Nanobody designs against a Limosilactobacillus LysR protein

The target is a LysR substrate binding domain protein from Limosilactobacillus.

Target sequence: MDTRVLKYFLTVANTNNITKAAKQLHITQPTLSRQIMELERELDVALFDRTQRQLQLTKAGVLFQQRATTLLQLVDQTKDDLHQQEKELVGSVNLGCVASLASPFHDEDGQRLSKGVSGCPL

Starting nanobody, numbered sequentially along the chain: QVQLQESGGGLVQAGGSLRLSCKASGITVSRNVMTWYRQAPGKERELVALIYTDGSTRTVDSVKGRFTISRDNVQNTVYLEMNNLKPEDTAVYYCNAYNSRTDPEYWGQGTQVTVSS

Here is the predicted structure of the unmutated complex.
């Protein structure tokens, strides 16, 4: 089970139409259908009810829709957090040394500055 | 020791029928998701039909209405009934057992199905 198949599942769930979902995903309907069946095999549950005229989620499918959405959001948040951490590390090395050594926030006077700045001791 | 033994493959004319069998030992077919896969020369192995532990079944659209998966819990055997066979059904057919809770996966050796025009 990977993020690609979670996105495939959510696209089918949101469109209620596997042919339309395949078109949106730029893959063939047989390919998408097999990917969903592999997911259902891995989970040992049907996620879609195909006994009715329209494609609908099963009870397990509704739960999985909620959980797949949360899993993908966590993946995206994790990527963002890691990117932000890299930005802070690079910025800290470049700016911290320059700012803390070179300019006390011109705040001898009317400006307070956090002069203290503290900052770069370090 | 777990073994899956496929049988029932062979050469058949288009429009004909075959019944594949997968006899399991070392596992219980009703406690695993049992699946038939096939692999044509030069292609990736693909799912054809499955039966869940609760006994419900699914088949891919390309074989729907022609292929039926079933199981016999007393004989510990899974079947694939293949009707109205077409040349594009030519492949090695594999039995697969999967337990979603323990995560072991088992494969048979495969059985050749050849459909001639």
């Amino acid at each position: 089970m990977d993020t690609r198949v979670l996105k495939y599942f959510l696209t089918v769930a949101n469109t209620n139409n596997i042919t339309k979902a395949a078109k949106q995903l730029h893959i063939t309907q047989p390919t998408l259908s097999r990917q969903i069946m592999e997911l259902e095999r891995e989970l040992d549950v049907a996620l879609f009810d195909r006994t009715q005229r329209q494609l609908q989620l099963t009870k397990a499918g509704v739960l999985f829709q909620q959980r797949a959405t949360t899993l993908l959001q966590l993946v995206d948040q994790t990527k963002d957090d890691l990117h932000q951490q890299e930005k802070e590390l690079v910025g800290s090395v470049n700016l911290g040394c320059v700012a803390s050594l070179a300019s006390p926030f011109h705040d001898e006077d009317g400006q307070r500055l956090s002069k203290g700045v503290s900052g770069c001791p370090l | 020791q777990v073994q899956l033994q496929e049988s029932g493959g062979g050469l058949v004319q288009a429009g004909g029928s075959l019944r594949l069998s997968c006899k399991a030992s070392g596992i219980t077919v009703s406690r695993n998701v049992m699946t038939w896969y096939r692999q044509a020369p030069g292609k990736e192995r693909e799912l054809v039909a499955l039966i869940y532990t609760d006994g419900s079944t699914r088949t891919v659209d390309s074989v729907k209405g022609r292929f039926t998966i079933s199981r016999d819990n007393v004989q510990n055997t899974v079947y694939l009934e293949m009707n109205n066979l077409k040349p594009e059904d030519t492949a090695v057919y594999y039995c697969n057992a999967y337990n979603s809770r323990t995560d072991p996966e088992y494969w048979g050796q495969g059985t050749q199905v050849t459909v001639s025009s």

All structures and effects on binding here are a prediction model's best guesses, and none is a measurement.

The first design, Y98L in CDR3, is predicted to bind better than the starting nanobody and becomes the reference, the best design so far. The tyrosine lies against target R41 and E42, while the leucine touches only R41. An arginine has a hydrocarbon stem beneath its charged tip, and a compact nonpolar side chain may be all that is needed to cover it.

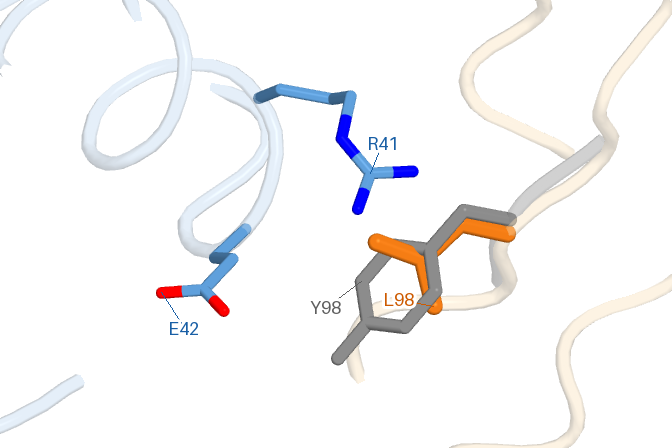
Y98L beside target R41 and E42, with the old side chain in gray, the new one in orange and target residues in blue. Here and below, any dashes link polar atoms that lie close in one sampled model; only those that persist from model to model count as bonds in the text.

L50T/S100G/E105G is predicted to be very damaging, and the model finds no reliable placement for it. In the reference, binder L50 in CDR2 rests on target R41, and E105 in CDR3 forms a salt bridge with the same arginine, while S100 only grazes the target. Removing both nonpolar cover and a countercharge from R41 is a plausible cause, though the three swaps cannot be separated.

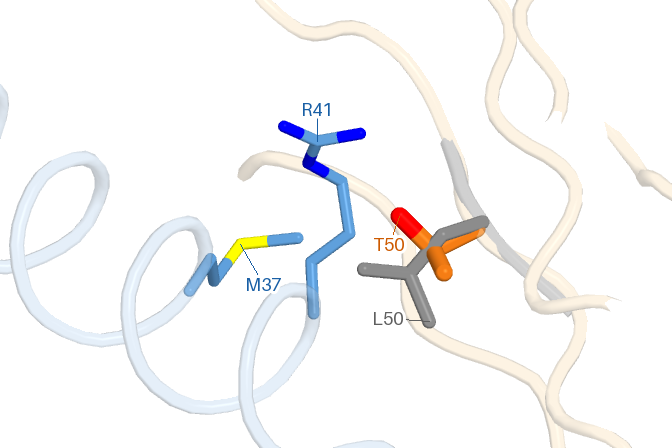
L50T overlaid on the reference pose, with target M37 and R41.

R58A/D103S scores above the reference and replaces it. Binder R58 in CDR2 presses against target R50, putting two positive charges together. Alanine removes that likely repulsion and just brushes target M37. Position 103 in CDR3 has no lasting contact before or after. Elsewhere, framework D61 gains a hydrogen bond to target Q29, and framework E46 and R38 approach target R34, the latter with a like charge. Charge relief at 58 is the simplest reading, but neither swap is tested alone.

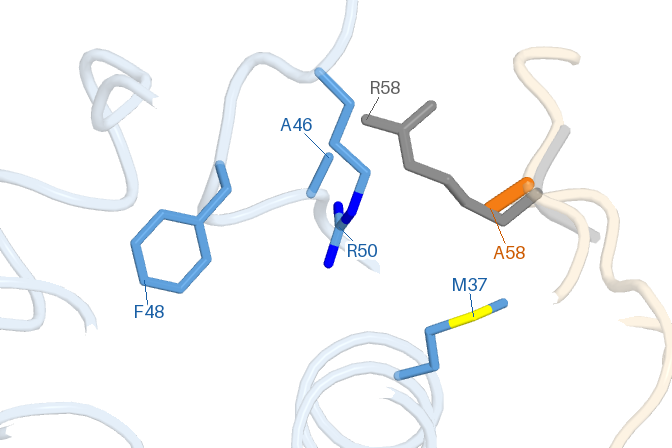
R58A with target M37, A46, F48 and R50.

V29I/V33I/T53S is predicted to bind far more weakly, with no dependable pose. In the reference, V33 in CDR1 sits against target R41 and D44, and T53 in CDR2 holds D44 through packing and hydrogen bonds, one involving backbone. Binder V29 makes no regular contact. Each swap adds or removes just one carbon, so the fit around D44 may leave little latitude.

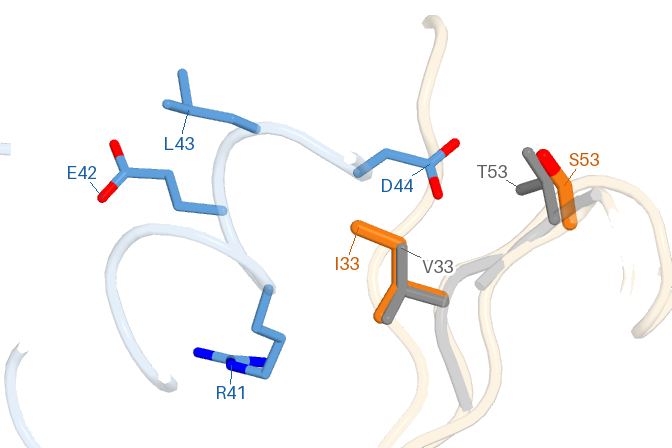
V33I and T53S overlaid on the reference pose, with target R41, E42, L43 and D44.

V33Q/L50Y/T59H also scores far below the reference and cannot be docked with confidence. Binder V33 and L50 both flank target R41, whereas T59 in CDR2 hardly reaches target M37. Larger, more polar side chains at 33 and 50 could crowd the arginine, although there is no trustworthy structure to show it.

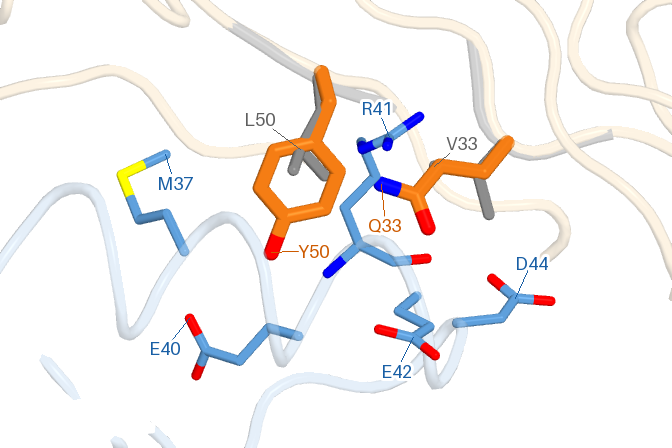
L50Y and V33Q overlaid on the reference pose, with target M37, E40, R41, E42 and D44.

The single swap N32R in CDR1 is predicted to be highly damaging, leaving the binding pose uncertain. The asparagine has no persistent contact with the target, so the contacts do not explain this result.

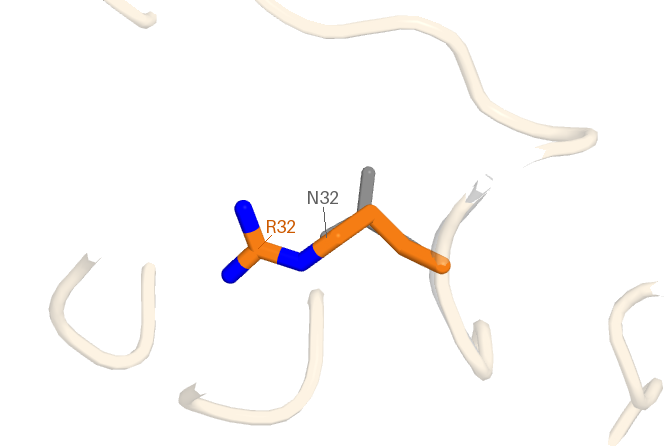
N32R overlaid on the reference pose, with no target residue near enough to be drawn.

With L50I/L98E, the nanobody is predicted to bind much worse, and again no credible pose emerges. Both leucines lie against target R41 in the reference. Isoleucine branches closer to the backbone, and glutamate puts a charge where there was nonpolar surface. Either change might disturb the packing around the arginine, even though glutamate complements its charge.

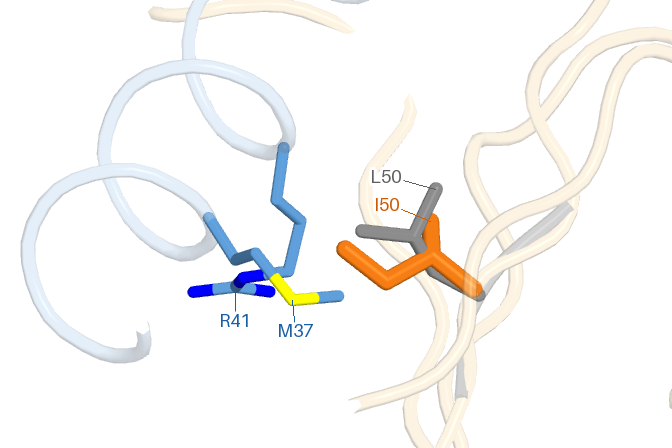
L50I overlaid on the reference pose, with target M37 and R41.

Y52E/L98F scores far below the reference, without a convincing placement on the target. Binder Y52 in CDR2 spreads across target E40, D44, V45 and A46, where a helix gives way to a loop. Glutamate gives up the ring and would bring a negative charge close to two acidic residues. That makes it the likelier culprit, since the starting nanobody docks with an aromatic residue at 98.

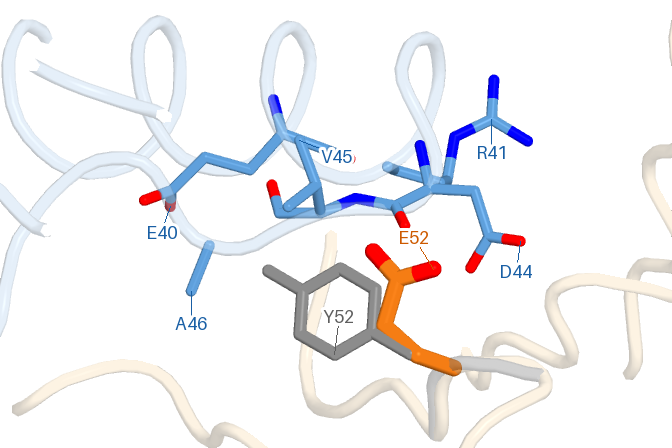
Y52E overlaid on the reference pose, with target E40, R41, D44, V45 and A46.

N32R/D54S/P104V is predicted to bind more tightly and is carried forward as the new reference. None of these positions, one in each CDR, touches the target consistently before or after. The framework contacts with target R34 and Q29 that appeared with R58A/D103S are lost, which suggests they are dispensable. The contacts do not account for the gain. N32R fares very badly alone, so its effect appears to depend on the accompanying swaps, perhaps through loop shape.

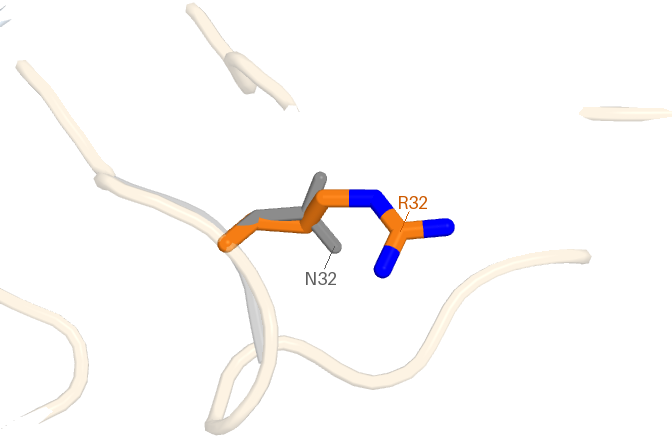
N32R, with no target residue close enough to be drawn.

A58Y/E105D is predicted to bind far more weakly than this new reference. The tyrosine reaches target M37 and R50, and the shorter aspartate keeps the salt bridge to target R41. Binder L50 also picks up M37, but framework L47 loses its contacts with target M37 and E38, and framework V60 loses M37. The bulky ring may be prying the framework off the helix, or the shorter acid may be pulling the nanobody out of position.

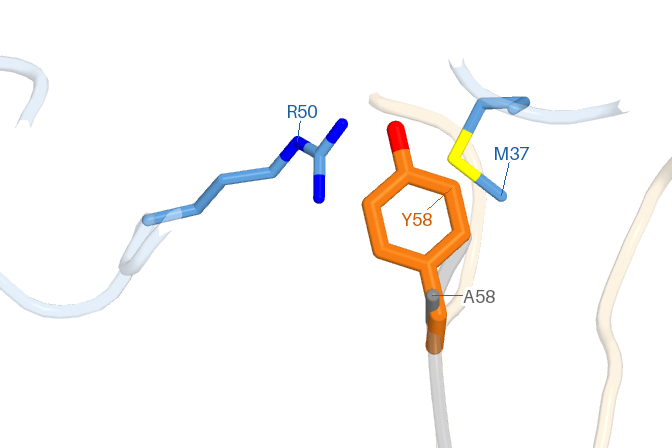
A58Y with target M37 and R50.

L50V/T53N is predicted to be strongly damaging. Valine still touches target R41. Asparagine keeps the backbone hydrogen bond to target D44 but loses the threonine's other hydrogen bond and its packing. Binder D61 regains its bond to target Q29, which evidently does not compensate. A looser hold on D44 is a reasonable explanation, though the smaller residue at 50 may contribute.

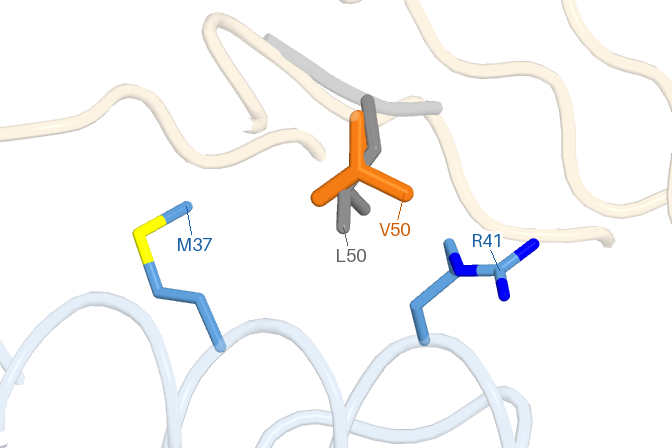
L50V with target M37 and R41.

Y52F/T53G/L98N scores far below the reference as well. Phenylalanine retains all of the tyrosine's packing partners, but glycine scarcely meets target D44, and asparagine only skims target R41 and E42. New contacts form from binder V33 to D44 (a backbone hydrogen bond), from A58 to target R50 and from D61 to target Q29. They seem a poor exchange for what is lost at 53 and 98.

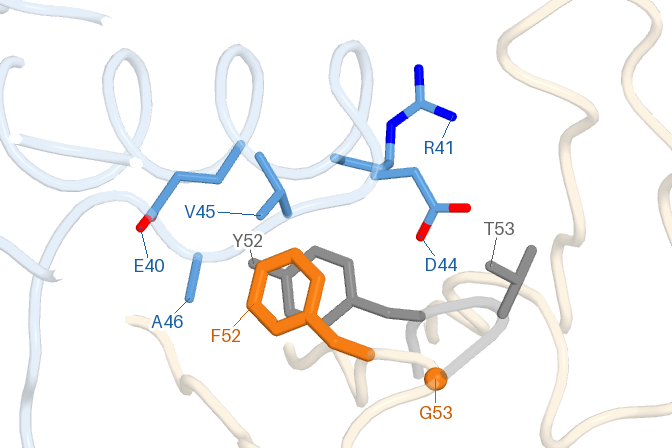
Y52F and T53G with target E40, R41, D44, V45 and A46.

T35D in CDR1 is predicted to bind worse. The threonine lies against target R41 and hydrogen bonds to it, and the aspartate stays in contact and forms a salt bridge instead. That looks attractive, but R41 already pairs with binder E105. Burying a second carboxylate may cost more in lost hydration than the extra pairing returns.

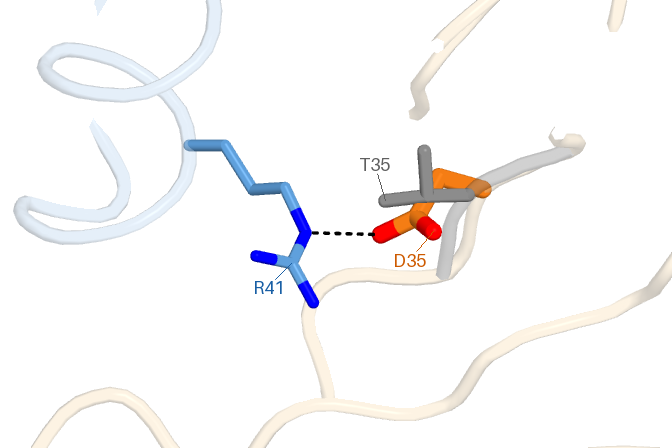
T35D beside target R41.

V33I, this time on its own, scores below the reference. Valine touches both target R41 and D44, whereas isoleucine keeps only D44. The extra carbon apparently spoils a close fit between the two. The drop is milder than with V29I/V33I/T53S, although that comparison uses an earlier reference.

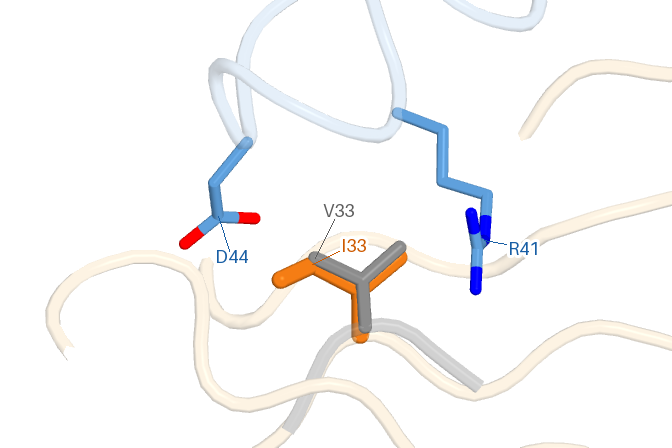
V33I with target R41 and D44.

For V33F/L50S, binding is predicted to be much worse, and the model cannot settle on a pose. One side of target R41 receives a large ring in place of valine, while another trades leucine for a small polar group. Crowding at 33 and a gap at 50 are both plausible.

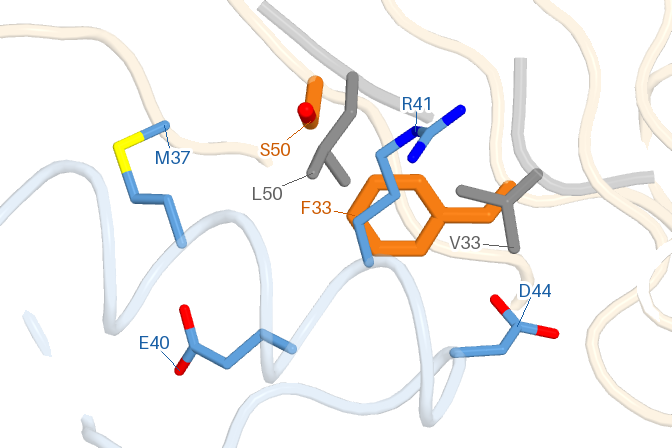
V33F and L50S overlaid on the reference pose, with target M37, E40, R41 and D44.

V33S/L98Y/V104R is predicted to bind more weakly. Serine replaces the valine's packing with hydrogen bonds to target D44 and the backbone of R41, and binder T53 stops packing against D44. The restored tyrosine touches target R41 and E42 again, while position 104 stays clear of the target. The result agrees with the earlier preference for leucine at 98, so it cannot be blamed on serine alone.

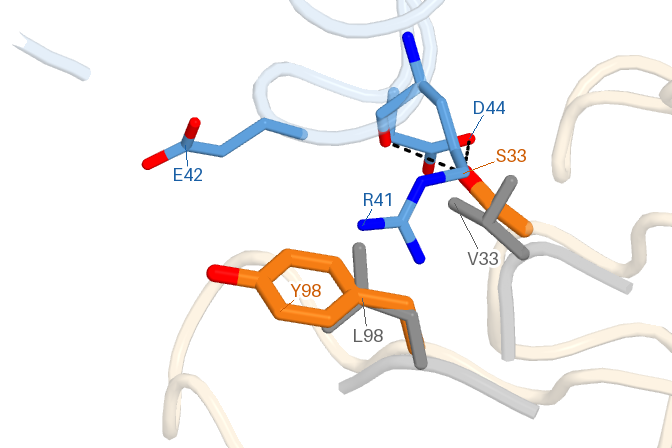
V33S and L98Y with target R41, E42 and D44.

Y52I alone is predicted to be severely damaging. Isoleucine still reaches target D44, V45 and A46 but loses E40. Binder E46 and L47 gain contacts with target R34, and L50 with target M37, hinting that the nanobody shifts. A broad, flat ring seems necessary to span the helix and loop together.

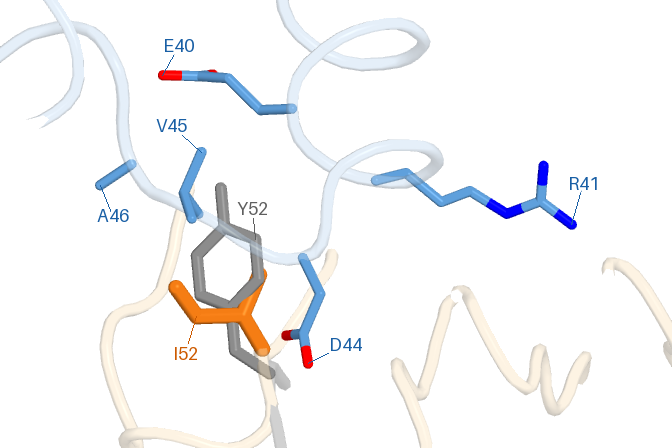
Y52I with target E40, R41, D44, V45 and A46.

N96H/S100Q, both in CDR3, scores below the reference. Glutamine packs against target D44, which the serine only grazes, but histidine loses the asparagine's hydrogen bond to target R41 and is left at its edge. Binder Y37 also stops packing against R41, and the salt bridge from E105 disappears. The larger ring probably upsets the network around the arginine.

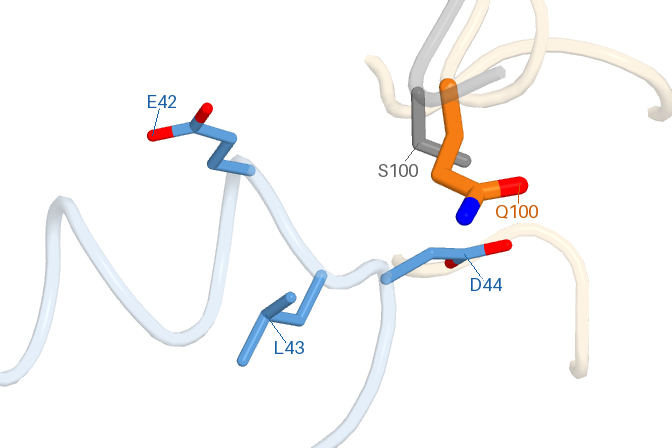
S100Q with target E42, L43 and D44.

The best design overall is the last reference, carrying N32R/D54S/R58A/Y98L/D103S/P104V. It is predicted to bind far better than the starting nanobody, and its interface is modelled with confidence.

Final sequence: QVQLQESGGGLVQAGGSLRLSCKASGITVSRRVMTWYRQAPGKERELVALIYTSGSTATVDSVKGRFTISRDNVQNTVYLEMNNLKPEDTAVYYCNALNSRTSVEYWGQGTQVTVSS

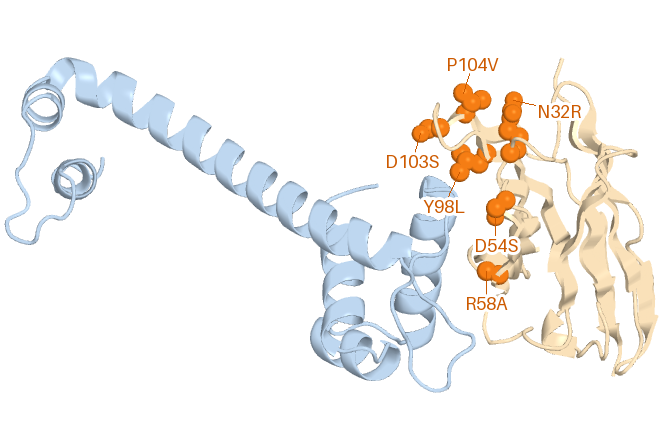
The final complex, with the target in pale blue, the nanobody in pale orange and the side chains that differ from the start as orange spheres.

The predictions favor a binder that closely surrounds target R41. Binder V33, L50 and L98 supply nonpolar cover, T35, Y37 and N96 supply neutral hydrogen bond partners, and E105 supplies a single countercharge. Valine at 33 is preferred over isoleucine, and leucine at 98 over tyrosine. Every design that replaces L50 scores far lower, though each carries other swaps too.

At the neighboring target loop, the predictions favor an aromatic ring at binder position 52, spanning E40, D44, V45 and A46, and a threonine at 53 that both packs against D44 and hydrogen bonds to it. Along the helix, framework L47 and V60 cover target M37, and Y37 hydrogen bonds to target E38. A small, neutral residue appears to suit binder position 58, near target R50.

The changes to avoid, on these predictions, are an extra acid at 35, added bulk at 33 or 96, loss of the ring at 52, and probably a large or positive side chain at 58. New contacts seldom help when they displace the ones around target R41 and D44. Loop positions away from the target can matter too, and are best judged in combination.